The target was very short patch repair endonuclease.

Target sequence: MADVFTPEKRSEVMSRIRGSDTRPEIIVRTLLHRHGYRFTVRGPLNRNLPGRPDLVLPKYRTVIFVHGCFWHGHEHCGDFRLPSTRSEWWTAKISGNKARDLRAENALRSLGWHVVTIWACAVKTRAAREWLEKRLPKLIG

Starting antibody Fv, numbered sequentially along each chain: VH: QVQLVQSGAEVKKPGASVKVSCKAFGYTFTYHFIHWVRQAPGQGLEWVGWIDPLDGNTKYAQKFQGRVTMTRDTSISTAYMELSRLRSDDTAVYYCARISLYSGIIGFEVWGQGTMVTVSS VL: DIQMTQSPSSVSASVGDRVTIACRASQDIENKLNWYQQRPGKAPQLLIYAADNLASGVPSRFSGSGSGTDFTLTINSLQPEDFATYYCQQVFSVPFTFGGGTKLEIK

This is the structural model for those sequences.
Amino acid sequence: MADVFTPEKRSEVMSRIRGSDTRPEIIVRTLLHRHGYRFTVRGPLNRNLPGRPDLVLPKYRTVIFVHGCFWHGHEHCGDFRLPSTRSEWWTAKISGNKARDLRAENALRSLGWHVVTIWACAVKTRAAREWLEKRLPKLIG
Amino acid sequence: QVQLVQSGAEVKKPGASVKVSCKAFGYTFTYHFIHWVRQAPGQGLEWVGWIDPLDGNTKYAQKFQGRVTMTRDTSISTAYMELSRLRSDDTAVYYCARISLYSGIIGFEVWGQGTMVTVSS
Amino acid sequence: DIQMTQSPSSVSASVGDRVTIACRASQDIENKLNWYQQRPGKAPQLLIYAADNLASGVPSRFSGSGSGTDFTLTINSLQPEDFATYYCQQVFSVPFTFGGGTKLEIK
Repeated sequence: MADVFTPEKRSEVMSRIRGSDTRPEIIVRTLLHRHGYRFTVRGPLNRNLPGRPDLVLPKYRTVIFVHGCFWHGHEHCGDFRLPSTRSEWWTAKISGNKARDLRAENALRSLGWHVVTIWACAVKTRAAREWLEKRLPKLIG
Repeated sequence: QVQLVQSGAEVKKPGASVKVSCKAFGYTFTYHFIHWVRQAPGQGLEWVGWIDPLDGNTKYAQKFQGRVTMTRDTSISTAYMELSRLRSDDTAVYYCARISLYSGIIGFEVWGQGTMVTVSS
Repeated sequence: DIQMTQSPSSVSASVGDRVTIACRASQDIENKLNWYQQRPGKAPQLLIYAADNLASGVPSRFSGSGSGTDFTLTINSLQPEDFATYYCQQVFSVPFTFGGGTKLEIK
């Protein structure tokens, strides 16, 4: 199997971040809505809380981040593989993203919020989505 | 009208404890966090901690850890801050303030009137 | 803890003047910066939240700007009621730390 991230592929990956047709965030919202959870995705809390969480559920004191597995460095995930080209650069980039994620999560916990991370791989397949649905009460309440 | 009303001024000796109350009006008490902030005479503002009235969860600034206890009584919509082993440098006005978990404003929109606590030998 | 450095500590100005107050955080706080006005003997009142949003009822002569570590409060065309002490506050993480304050006095 060829290396995933040639220079041209890296540019393409960067440019496609904003254009996904079926984003993991939309799948997570649909699951939550179907199970009767109330949440905001573009409200003042989403904008004004540290790290700008993707979903906020005030009743449950819970915020949810929906993370892409590559960009946020989902360890032990098949969708997270560092490119062989410029690996020091990519290691530094991913490490910086992870540091910002951790800092925001710690800040949110200090403000009294439970922080839930849902990785894109958790909604990738029907089986993964079914497993996530079973865990929603434990993750949120 | 949303309002926080605090207990009256207190004079204490060093080593004593003080318990300040903060009664909430005009909103559902368990929907919003109560924070405590103090201000020594002629000085700036210092954050003490927060309490979630829903479950009683708290967080304290490190300098107060072990001396401050925040509690609440949901049946009368009242939050409390107790500070023990008082010292002269604990002399301050103590404010309670509310942060809404639903408005999206992460800021103290509503303040109590303040409670002066004087610690003198 | 995130340190907040506020300057100047005092300002003398006349009605109608424009005043700018600066606030610097010791680390990146995104836009999680508030400004408060406090009159003597009163509780502080929220002026600005999330760096640049006016709180309810605050006149448009107040404005905030900045992100990351450097923030400013600007008061255009000072009015007599604007002579008070102003505090910045970070609300990125607890402890919520305040700047040292800026006392705005009539010249």

Both the structures and the effect of each swap were inferred from computational predictions, not measured.

## Step 1: Heavy-chain Phe33

Swapping heavy-chain Phe33 to Val in CDR-H1 made the modelled interface deteriorate sharply. The phenyl ring had rested against target Arg61 and Gly112, and with valine the complex could not be placed reliably. The short, branched side chain probably could not cover the same surface. The starting design remained the parent sequence.

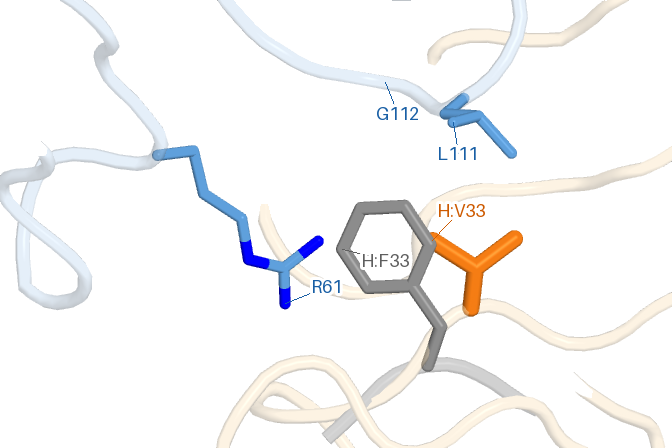
Heavy-chain Phe33 to Val beside target Arg61, Leu111 and Gly112, with the old side chain gray, the new one orange and target residues blue. Here and below, any dashes link polar atoms that lie close in one sampled model; the description keeps to bonds found in a majority of the models.

## Step 2: Light-chain Glu30

Light-chain Glu30 to Gly, in CDR-L1, left the modelled interaction about as strong as before and was not kept. Glutamate had touched target Pro50 and hydrogen-bonded to the backbone of Gly51. Glycine made no consistent contact, but the antibody also docked differently, which may have offset the loss.

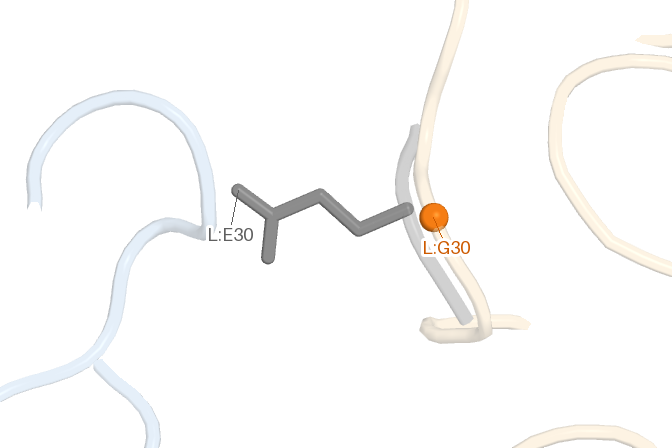
Light-chain Glu30 to Gly, with the old binder overlaid on the new pose and no target residue near enough to draw.

## Step 3: Heavy-chain Leu54

With heavy-chain Leu54 to Tyr in CDR-H2, the modelled interaction became much weaker. Leucine had lain against target Arg61, whereas the variant had no dependable docking arrangement. Tyrosine often pairs well with arginine, but its larger ring may not have fitted here. Leucine stayed.

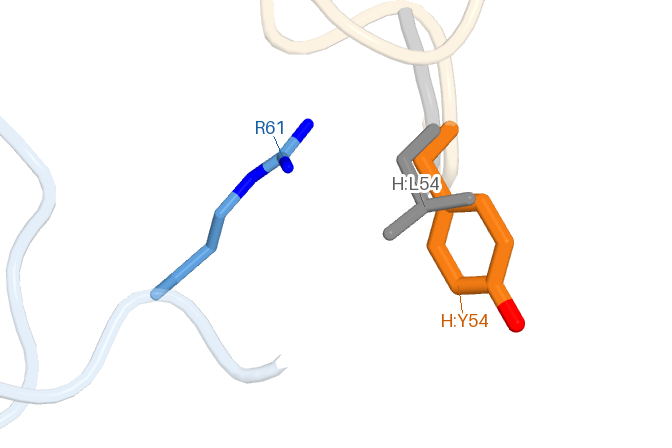
Heavy-chain Leu54 to Tyr near target Arg61, with the variant overlaid on the earlier pose.

## Step 4: Light-chain Asp28

Light-chain Asp28 to His, in CDR-L1, caused a large deterioration in the modelled interface and was dropped. Aspartate had hydrogen-bonded through its backbone to target Arg103, and with histidine the placement of the antibody became uncertain. Histidine offers the same backbone groups, so that contact did not explain the result.

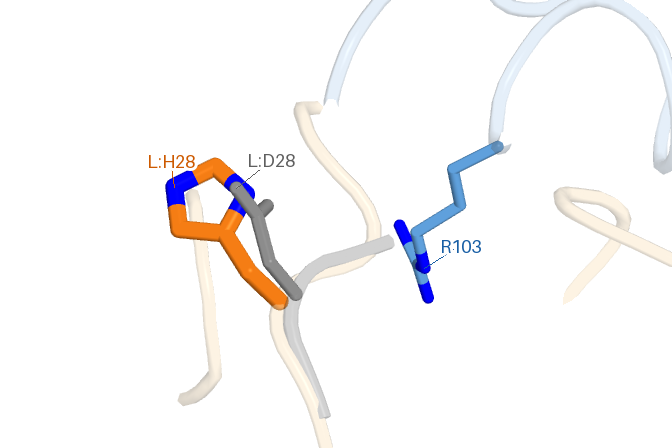
Light-chain Asp28 to His near target Arg103, with the variant superimposed on the earlier pose.

## Step 5: Heavy-chain Trp50

The swap of heavy-chain Trp50 to Asn in CDR-H2 greatly weakened the modelled interaction. Tryptophan had hydrogen-bonded to the backbone of target Ser110 while covering Leu111 and Gly112. Asparagine held no lasting contact, and the hydrogen bond from light-chain Gln27 to target Arg103 also disappeared. The indole's combination of a broad face and a hydrogen-bond donor seemed to suit this helix end, and tryptophan was retained.

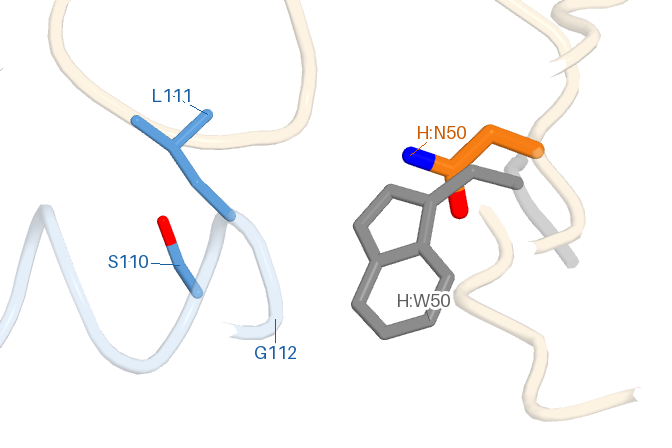
Heavy-chain Trp50 to Asn beside target Ser110, Leu111 and Gly112.

## Step 6: Heavy-chain Leu101

Heavy-chain Leu101 to Ile, in CDR-H3, improved the modelled interface. Leucine had contacted target Arg61 and Trp113, while isoleucine sat against Pro58 and Trp113. The two side chains match in size and are both hydrophobic, so the gain probably came from shape, with branching nearer the backbone fitting this patch better. This variant became the parent sequence.

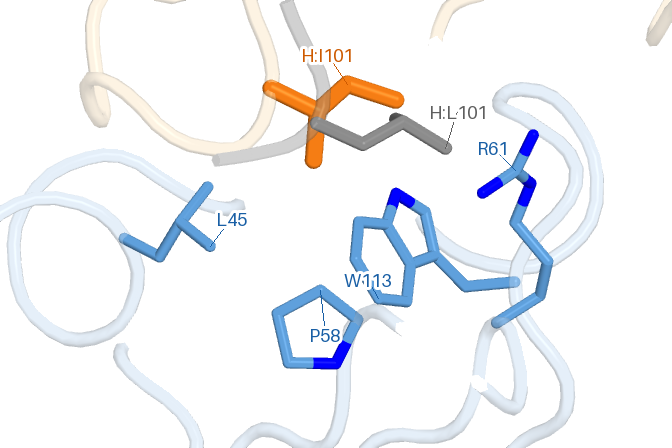
Heavy-chain Leu101 to Ile among target Leu45, Pro58, Arg61 and Trp113.

## Step 7: Heavy-chain Tyr31

Changing heavy-chain Tyr31 to Asp in CDR-H1 made little difference to the modelled interface. Both residues only grazed target Arg61, so the added negative charge produced no salt bridge. Elsewhere, heavy-chain Ile106 gained a contact with target Leu49, without evident benefit. The swap was not carried forward.

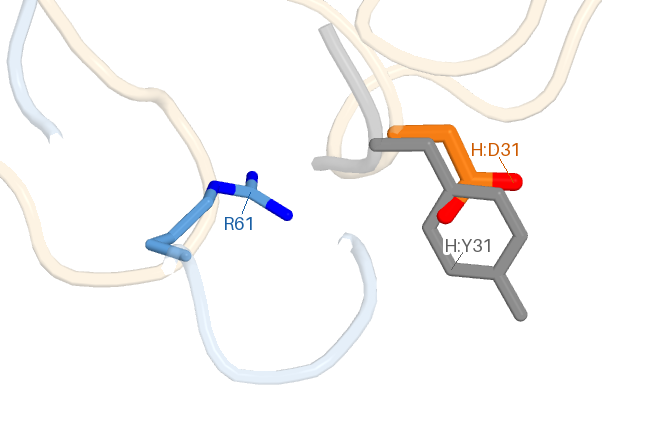
Heavy-chain Tyr31 to Asp near target Arg61.

## Step 8: Light-chain Ser93

After the swap of light-chain Ser93 to Phe in CDR-L3, the modelled interaction got stronger. Serine had touched target Ala107, and the phenyl ring reached Asn106 as well. Covering more of this target helix was a plausible source of the gain. Phe93 joined heavy-chain Ile101 in the parent sequence.

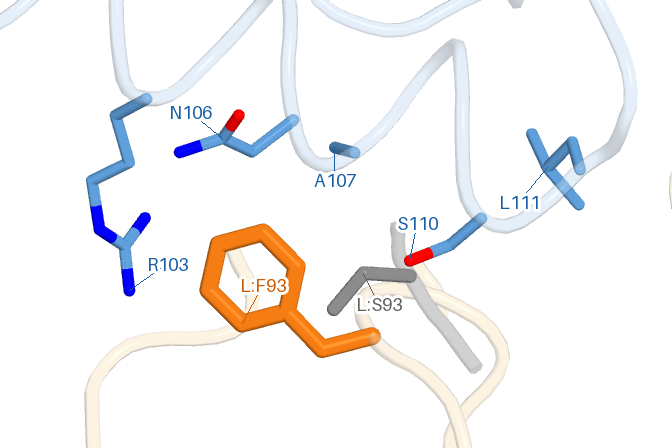
Light-chain Ser93 to Phe alongside target Arg103, Asn106, Ala107, Ser110 and Leu111.

## Step 9: Light-chain Lys32

Light-chain Lys32 to Trp, in CDR-L1, weakened the modelled interaction. In the parent sequence, lysine lay against target Pro50. Tryptophan spread across Asn48, Leu49 and Pro50, but light-chain Phe92 lost its own contact with that proline. The bulky ring may have gained its surface at a neighbour's expense, and lysine was kept.

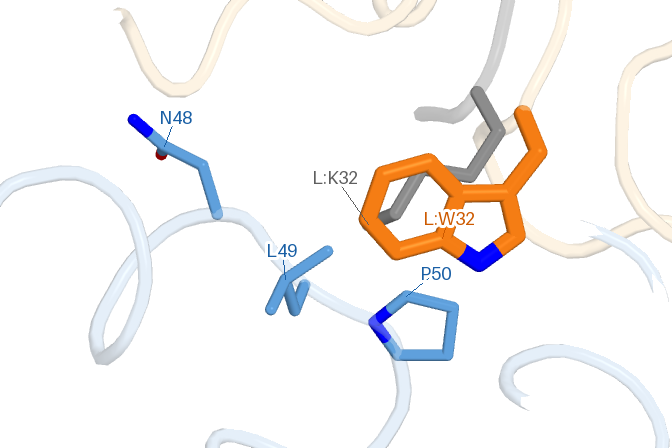
Light-chain Lys32 to Trp beside target Asn48, Leu49 and Pro50.

## Step 10: Light-chain Phe93

The modelled interface deteriorated with light-chain Phe93 to Thr. Threonine kept the contact with target Ala107 and added a hydrogen bond to Ser110, but no longer reached Asn106. The new bond apparently did not make up for lost coverage or for an awkward fit of the branched side chain. The parent sequence kept phenylalanine.

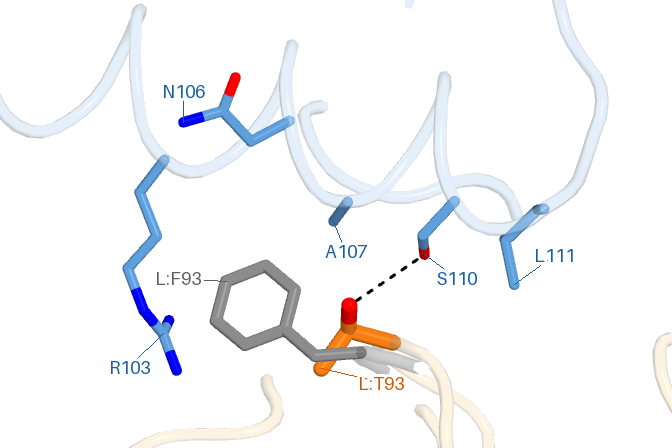
Light-chain Phe93 to Thr near target Asn106, Ala107 and Ser110.

## Step 11: Light-chain Phe96

Swapping light-chain Phe96 to Thr in CDR-L3 left the modelled interaction essentially unchanged. The ring had leaned on target Ser110 and Leu111, whereas threonine had no persistent partner. Those contacts therefore seemed to contribute little, although they involved the same target residues as heavy-chain Trp50. The swap was not adopted.

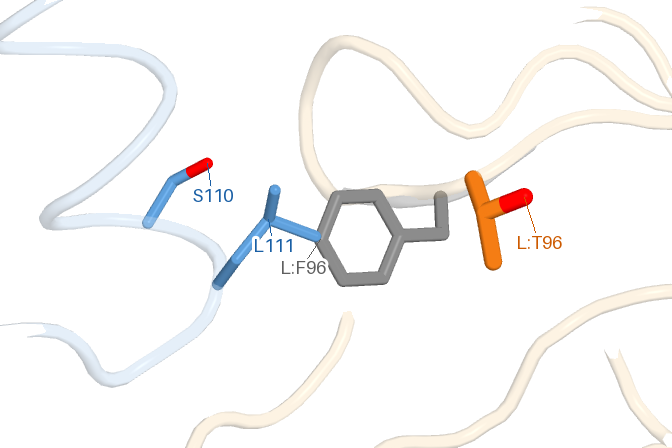
Light-chain Phe96 to Thr beside target Ser110 and Leu111.

## Step 12: Light-chain Asp28

With light-chain Asp28 to Phe, the modelled interface held level, and aspartate stayed. Both residues made the backbone hydrogen bond to target Arg103. Since an uncharged ring was tolerated, neither lost charge nor added bulk readily explained the histidine result in step 4, though that swap was made in an earlier parent sequence.

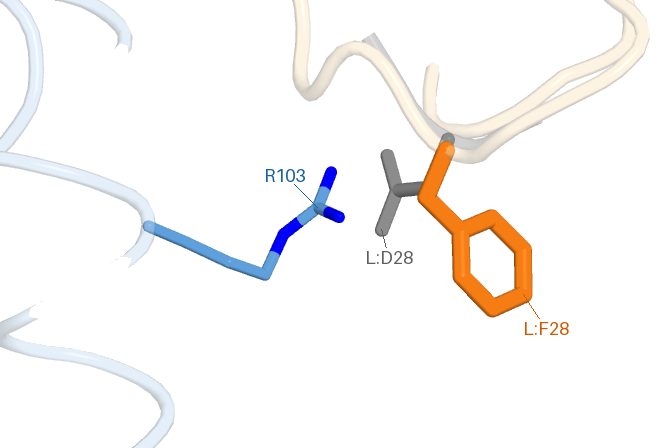
Light-chain Asp28 to Phe next to target Arg103.

## Step 13: Heavy-chain Phe33

Heavy-chain Phe33 to Glu made the modelled interaction far weaker and was discarded. The ring's contacts with target Arg61 and Gly112 gave way to a complex with no well-defined arrangement, even though glutamate can pair with arginine. Together with the valine result, this suggested that the position needed a broad aromatic face more than a complementary charge.

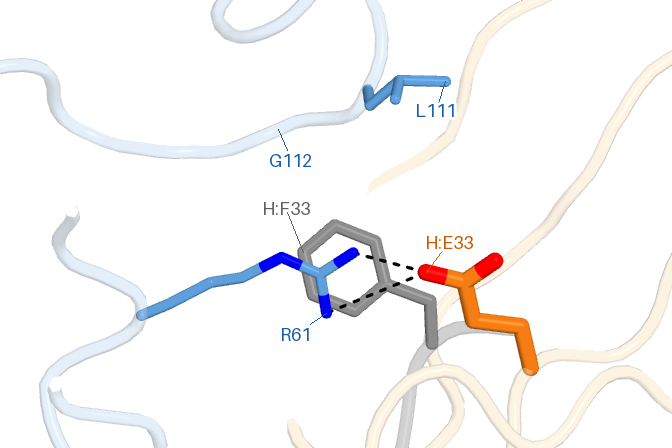
Heavy-chain Phe33 to Glu near target Arg61, Leu111 and Gly112.

## Step 14: Heavy-chain Asp52

Heavy-chain Asp52 to Asn, in CDR-H2, had no appreciable effect on the modelled interface. Aspartate had formed a salt bridge with target Arg61, and the neutral amide made no regular contact. The bridge may have been worth little overall, as can happen when pairing charges costs them their surrounding water. Aspartate remained in place.

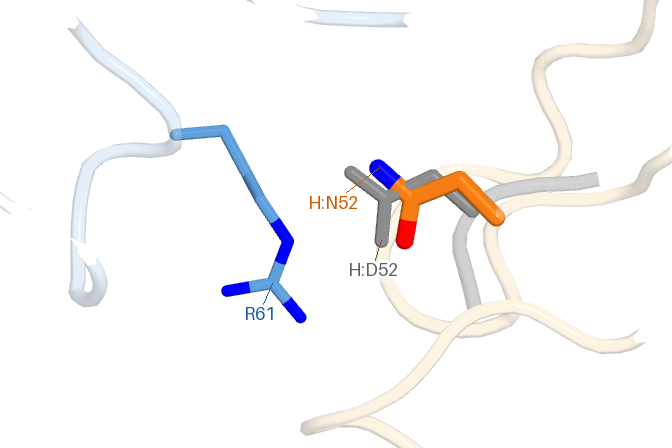
Heavy-chain Asp52 to Asn beside target Arg61.

## Step 15: Heavy-chain Asp55

The modelled interface improved with heavy-chain Asp55 to Asn, also in CDR-H2. Aspartate had made no consistent contact and asparagine only brushed target Arg61, so direct contacts hardly accounted for the gain. Removing a negative charge near heavy-chain Asp52 might have helped the loop settle. Asn55 entered the parent sequence.

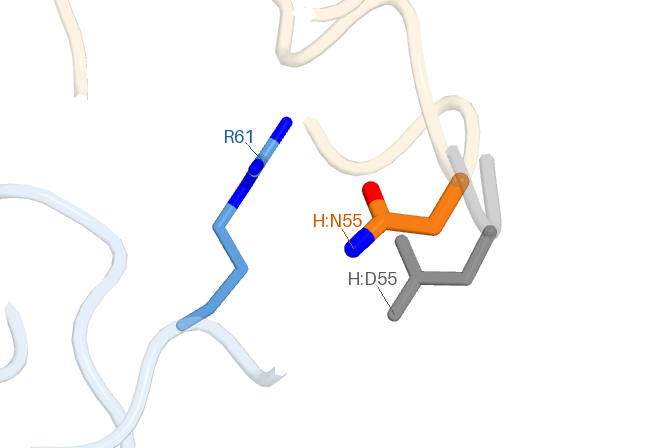
Heavy-chain Asp55 to Asn near target Arg61.

## Step 16: Light-chain Phe93

Returning light-chain Phe93 to Ser left the modelled interaction about the same, and phenylalanine was retained. In this parent sequence the ring touched target Ala107 and Ser110, while serine touched only Ala107. The ring no longer reached Asn106 as it had in step 8, so its advantage may have depended on the surrounding sequence.

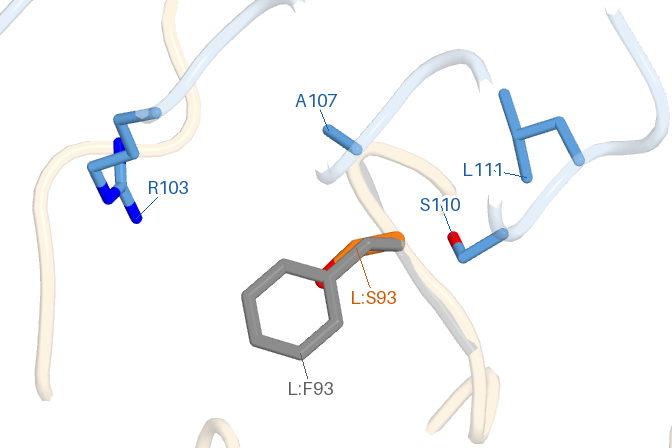
Light-chain Phe93 to Ser alongside target Arg103, Ala107, Ser110 and Leu111.

## The resulting design

The best design carried heavy-chain Leu101 to Ile, light-chain Ser93 to Phe and heavy-chain Asp55 to Asn. Its modelled interaction was far stronger than that of the starting design, and its interface was predicted with confidence.

Final sequence: VH: QVQLVQSGAEVKKPGASVKVSCKAFGYTFTYHFIHWVRQAPGQGLEWVGWIDPLNGNTKYAQKFQGRVTMTRDTSISTAYMELSRLRSDDTAVYYCARISIYSGIIGFEVWGQGTMVTVSS VL: DIQMTQSPSSVSASVGDRVTIACRASQDIENKLNWYQQRPGKAPQLLIYAADNLASGVPSRFSGSGSGTDFTLTINSLQPEDFATYYCQQVFFVPFTFGGGTKLEIK

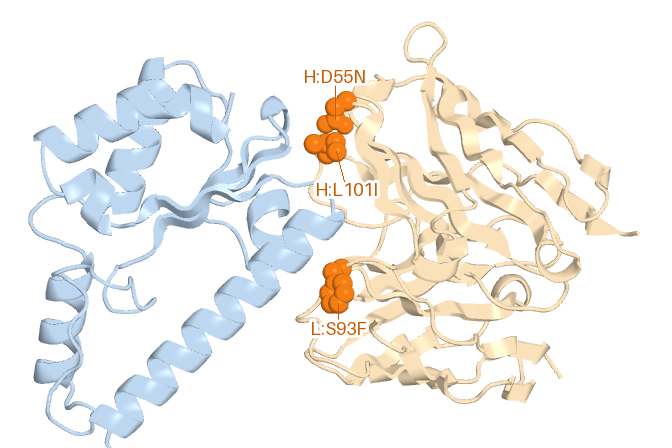
The whole final complex, with the target pale blue, the binder pale orange and side chains that differ from the start as orange spheres.

## What the predictions favored

Around target Pro58, Arg61 and Ser110 to Trp113, the predictions favored well-fitted aromatic and aliphatic side chains. Heavy-chain Phe33, Trp50 and Leu54 appeared to carry the interface, with isoleucine preferred over leucine at heavy-chain position 101. Negative charge near target Arg61 brought no evident benefit: the heavy-chain Asp52 salt bridge was dispensable when tested, and neutral asparagine was preferred at heavy-chain position 55.

The light chain covered target Arg47 to Gly51 and the helix from Arg103 to Leu111. Light-chain position 32 favored slender lysine over tryptophan. Position 93 favored phenylalanine over threonine, although serine did about as well in the final background. Light-chain Glu30 and Phe96 each tolerated a smaller residue, the former with a change in docking.

The predictions argued against small or acidic replacements for heavy-chain Phe33, a small polar residue in place of heavy-chain Trp50, large rings at heavy-chain position 54 or light-chain position 32, and histidine at light-chain position 28.